Biochemist: Which surface does our nanobody cover on the MPN domain of HEAR2468, a UPF0758 protein from Herminiimonas arsenicoxydans?

The target is: ALNSPQAVKQYLQLLLSGRAYESFVILFLDVKNRLIVCDEMFRGTLTHTSVYPREIVKAALGHNAASVILAHNHPSGTPEPSAADQTLTQALKQALMLIDVRVLDHFVVAGKQVYSFAEQGQL

The starting binder is: QVQLVESGGGLVQAGGSLRLSCAASGITVSTNIVGWYRQAPGKERELVAGIKVPTDRTYYADSVKGRFTISRDNAKNTVYLQMNSLKPEDTAVYYCAALNYYRPTPLYWGQGTQVTVSS

Structural biologist: Mainly the target helix bearing Q10, Y11, L14 and L15, the loop after it, and the strand around I36. Numbering runs sequentially along each chain, with no antibody scheme. All structures and binding changes here are computed predictions, not laboratory measurements.

Biochemist: Say whether the binder mutation V34I hurts or helps.

Structural biologist: It hurts predicted binding badly. V34, in CDR1, only grazes target L14, and the mutant has no reliable pose. The contacts don't explain why one extra carbon matters so much.

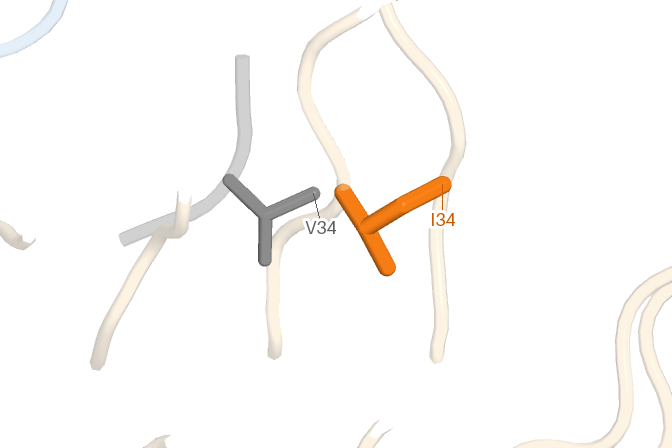
Binder mutation V34I, with the old side chain gray and the new orange; target residues, blue in close-ups, are too distant to appear. Here and below, any dashes link polar atoms that lie close in one sampled model; the discussion ignores those that don't recur across predictions.

Biochemist: True or false: V34F with R57D changes binding very little.

Structural biologist: False; predicted binding deteriorates sharply, leaving no dependable pose. V34 brushes target L14, and CDR2's R57 brushes target G18 and A20. Added bulk, reversed charge or both could be responsible.

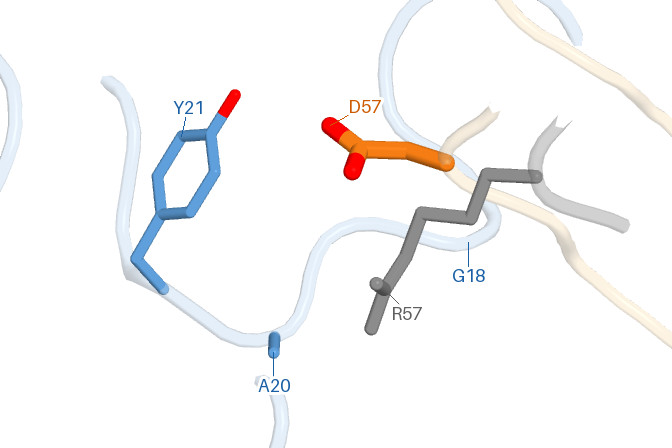
R57D with target G18, A20 and Y21.

Biochemist: Does L107I cost us anything?

Structural biologist: Yes, some predicted binding is lost. In CDR3, L107 rests against target Q10 and Y11. Isoleucine trades Q10 for target L14, while binder I33 gains target L15. Branching nearer the backbone may suit this spot less well.

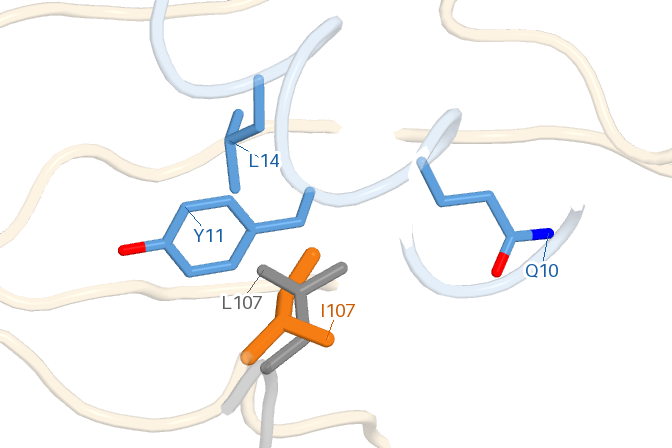
L107I with target Q10, Y11 and L14.

Biochemist: Suppose someone swaps in A97P. Is that an upgrade?

Structural biologist: No, a large predicted downgrade, without a credible pose. A97, at the start of CDR3, hardly meets target L14. Proline removes a backbone hydrogen-bond donor and may distort the loop's base.

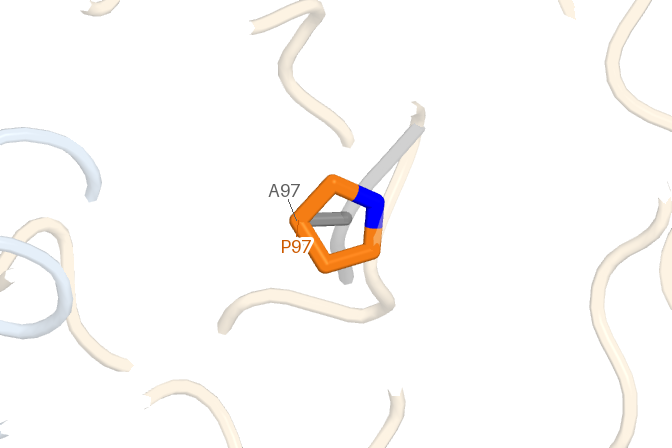
A97P overlaid on the incumbent's pose, with no target residue near enough to draw.

Biochemist: What's the verdict on K52D with P104R?

Structural biologist: Unfavorable: much weaker predicted binding and no settled pose. In the incumbent, K52 hydrogen-bonds to the backbone of target L14 and S17, while P104 lies against target L35, I36 and V37. Aspartate cannot donate those bonds, and arginine brings charge to a nonpolar patch, but their effects aren't separable.

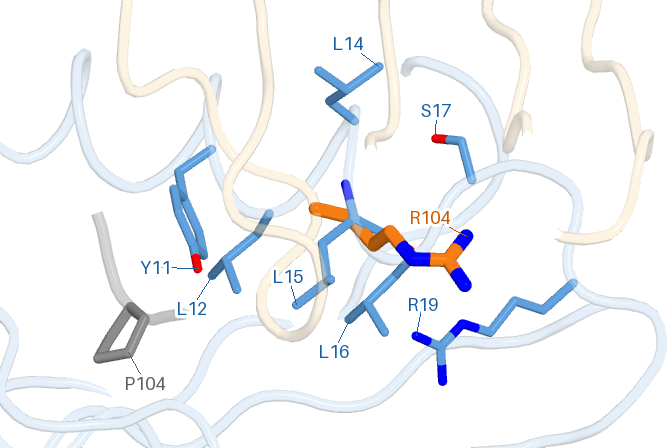
P104R overlaid on the incumbent's pose, with target Y11, L14, L15 and R19.

Biochemist: Does the L107Y mutant represent an improvement?

Structural biologist: No, a severe predicted regression, and the binder cannot be placed with confidence. The aromatic ring may be too large for leucine's seat against target Q10 and Y11.

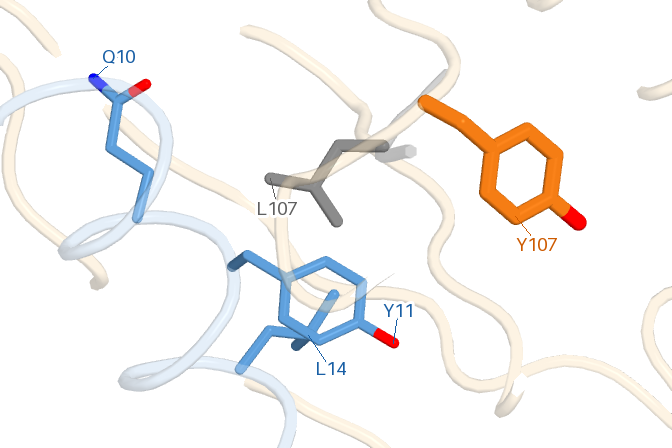
L107Y overlaid on the incumbent's pose, with target Q10, Y11 and L14.

Biochemist: Say whether G35N hurts or helps.

Structural biologist: It hurts greatly in the prediction. G35, in CDR1, skims target L14, and with asparagine the pose is uncertain. There may be little room for a polar side chain beside that leucine.

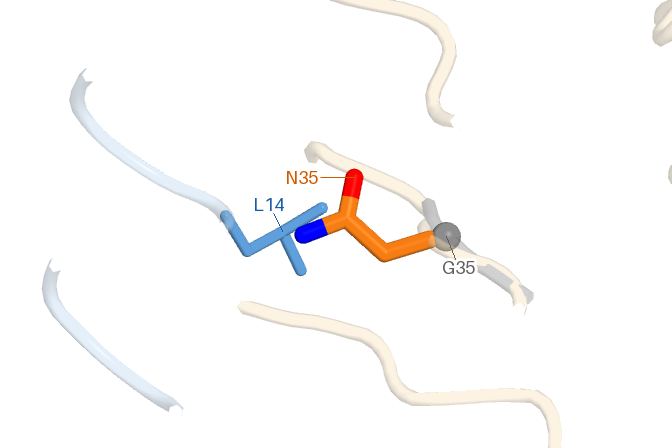
G35N overlaid on the incumbent's pose, with target L14.

Biochemist: True or false: G35P with P104N makes little difference.

Structural biologist: False; modelled binding deteriorates. The binder adopts another pose, where P35 meets target Y11 and L14, but N104 keeps no steady contact. Losing P104's hold on the target strand may outweigh the new packing.

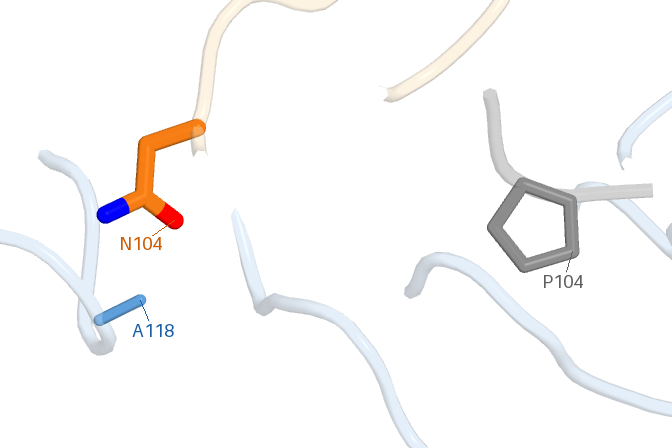
P104N with target A118, the incumbent overlaid on the mutant's pose.

Biochemist: Do Y101R and P106N together cost us anything?

Structural biologist: No, they gain predicted binding, and this CDR3 mutant becomes the incumbent. Y101 has no stable partner, whereas R101 leans on target L15, despite the like charge of target R19 nearby. P106 scarcely reaches target A1; N106 packs against it and hydrogen-bonds to target L2's backbone. Binder K52 adds a bond to target L15's backbone, while binder P104 releases target L35 and V37. Neither mutation can take sole credit.

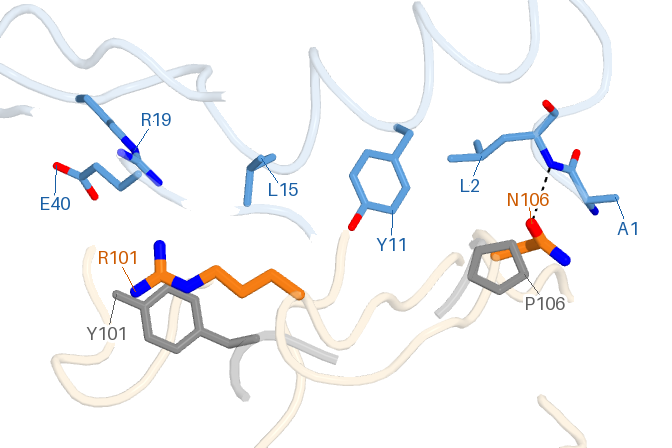
Y101R and P106N with target A1, L2, L15 and R19.

Biochemist: Suppose L99D goes in. Is that an upgrade?

Structural biologist: No, a steep predicted downgrade. CDR3's L99 nestles among target Y11, L14 and L15. Aspartate only skirts the first two, and binder R101 loses L15 too, although binder P104 gains target Y11 and L35. Burying a charge on this hydrophobic face is probably costly.

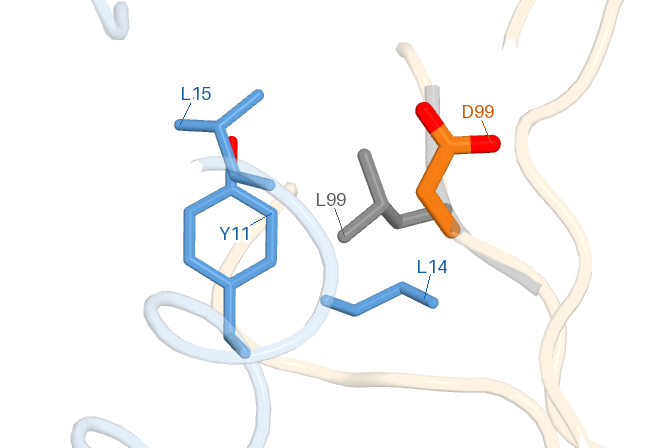
L99D with target Y11, L14 and L15.

Biochemist: What's the verdict on V34Y with L99Y?

Structural biologist: Unfavorable: far weaker computed binding. Position 34 still just grazes target L14. Y99 packs against and hydrogen-bonds to target Y11 but abandons target L14 and L15. Binder K52 loses its bonds to both leucines' backbones, and binder R101 loses L15. The new bond seems poor compensation, though either mutation could be responsible.

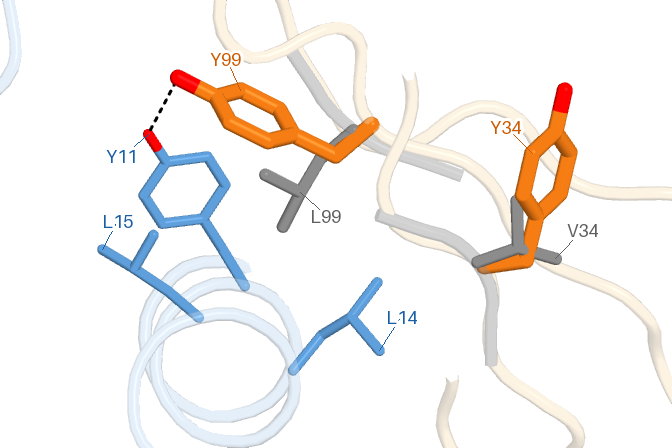
V34Y and L99Y with target Y11, L14 and L15.

Biochemist: Is the L107M mutant an improvement?

Structural biologist: No; predicted binding is about the same, so the incumbent stays. Methionine keeps target Q10 and Y11 and adds target L14. Binder P104 regains target L35, while binder L99 loses target L15. A flexible, unbranched chain apparently substitutes for leucine better than isoleucine or tyrosine does.

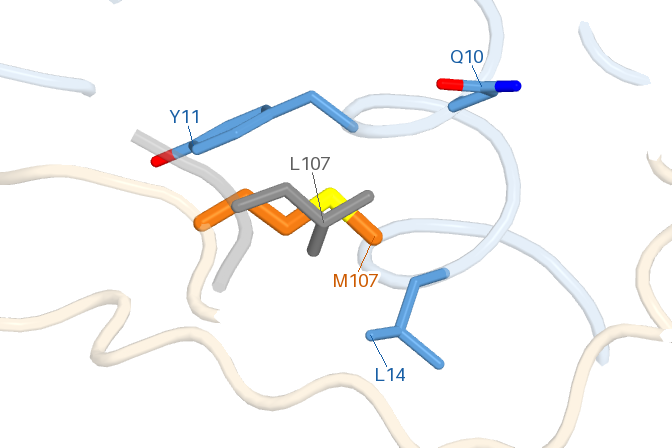
L107M with target Q10, Y11 and L14.

Biochemist: Say whether T105L hurts or helps.

Structural biologist: It helps predicted binding and joins the incumbent. T105, in CDR3, only brushes target Y11 and L35. Leucine packs against both, plus target I36, V37 and C38, so its larger nonpolar side chain plausibly bridges helix and strand. Binder N100 also gains a backbone hydrogen bond to target Y11, and binder R103 settles against target I36.

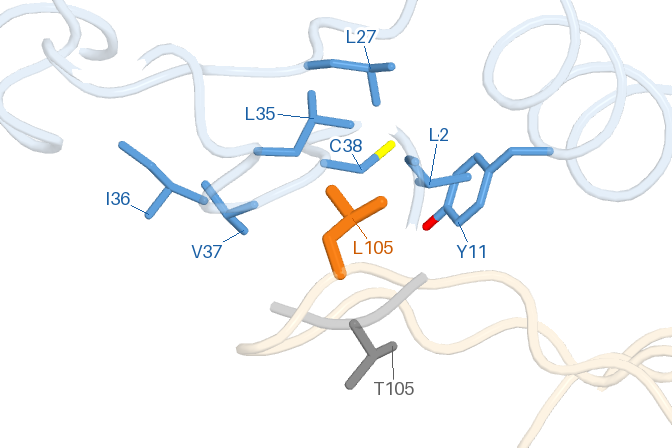
T105L with target Y11, L35, I36, V37 and C38.

Biochemist: True or false: N106Y changes binding very little.

Structural biologist: False; predicted binding deteriorates heavily. In this incumbent, N106 only lightly touches target A1, L2 and Y11. Tyrosine rests on A1, and binder E46 gains a salt bridge with target K112. Those contacts don't explain the loss.

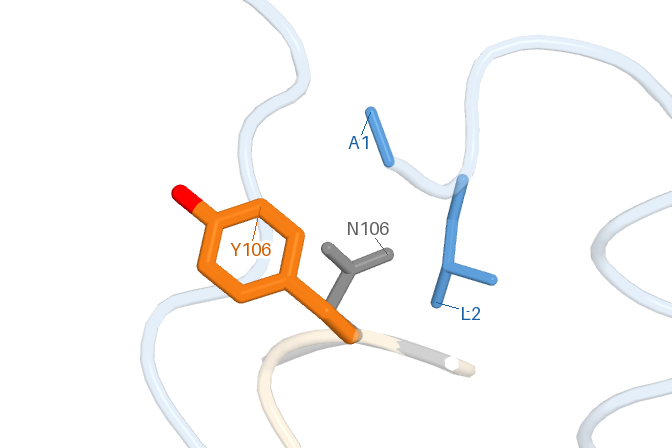
N106Y with target A1 and L2.

Biochemist: Does V34L with L99K cost us anything?

Structural biologist: Yes, much predicted binding is lost, and no trustworthy pose emerges. Lysine puts charge where L99 meets target Y11, L14 and L15, perhaps echoing aspartate's problem. Enlarging V34, at the fringe of target L14, may also contribute.

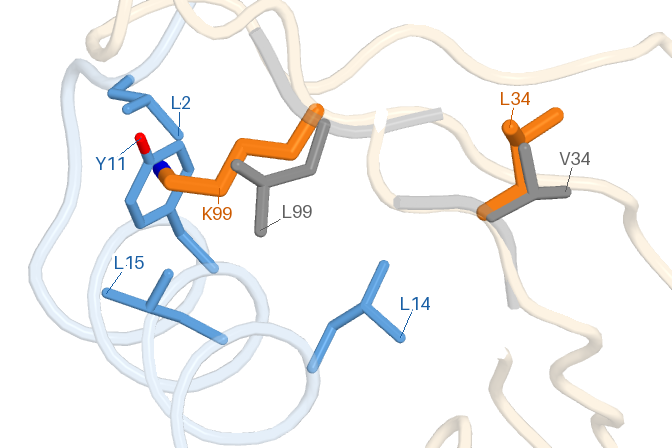
V34L and L99K overlaid on the incumbent's pose, with target Y11, L14 and L15.

Biochemist: Which design comes out best?

Structural biologist: The one carrying Y101R, P106N and T105L, with a confidently modelled interface and far better predicted binding than the start: QVQLVESGGGLVQAGGSLRLSCAASGITVSTNIVGWYRQAPGKERELVAGIKVPTDRTYYADSVKGRFTISRDNAKNTVYLQMNSLKPEDTAVYYCAALNRYRPLNLYWGQGTQVTVSS

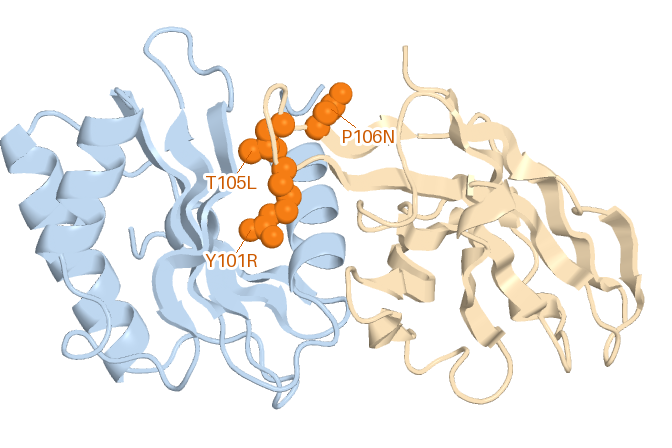
The final complex, target pale blue and binder pale orange, with mutated side chains as orange spheres.

Biochemist: So what does this target want from a binder?

Structural biologist: The predictions favor nonpolar, aliphatic side chains across its helix and strand: leucine at binder 99 against target Y11, L14 and L15, leucine at 105 spanning target Y11 and L35 through C38, and leucine or methionine at 107 against target Q10 and Y11.

Around these, they favor binder R101 and N106, supported only as a pair. The best design also keeps binder K52 donating hydrogen bonds to the target backbone, and binder I33, Y37, L47 and W109 lining the helix.

They argue against charge at binder 99, isoleucine at 107, tyrosine at 106 or 107, and proline at 97. Binder V34 and G35 are best left alone: they hardly touch the target, yet every mutant enlarging them, singly or in combination, is predicted to bind worse.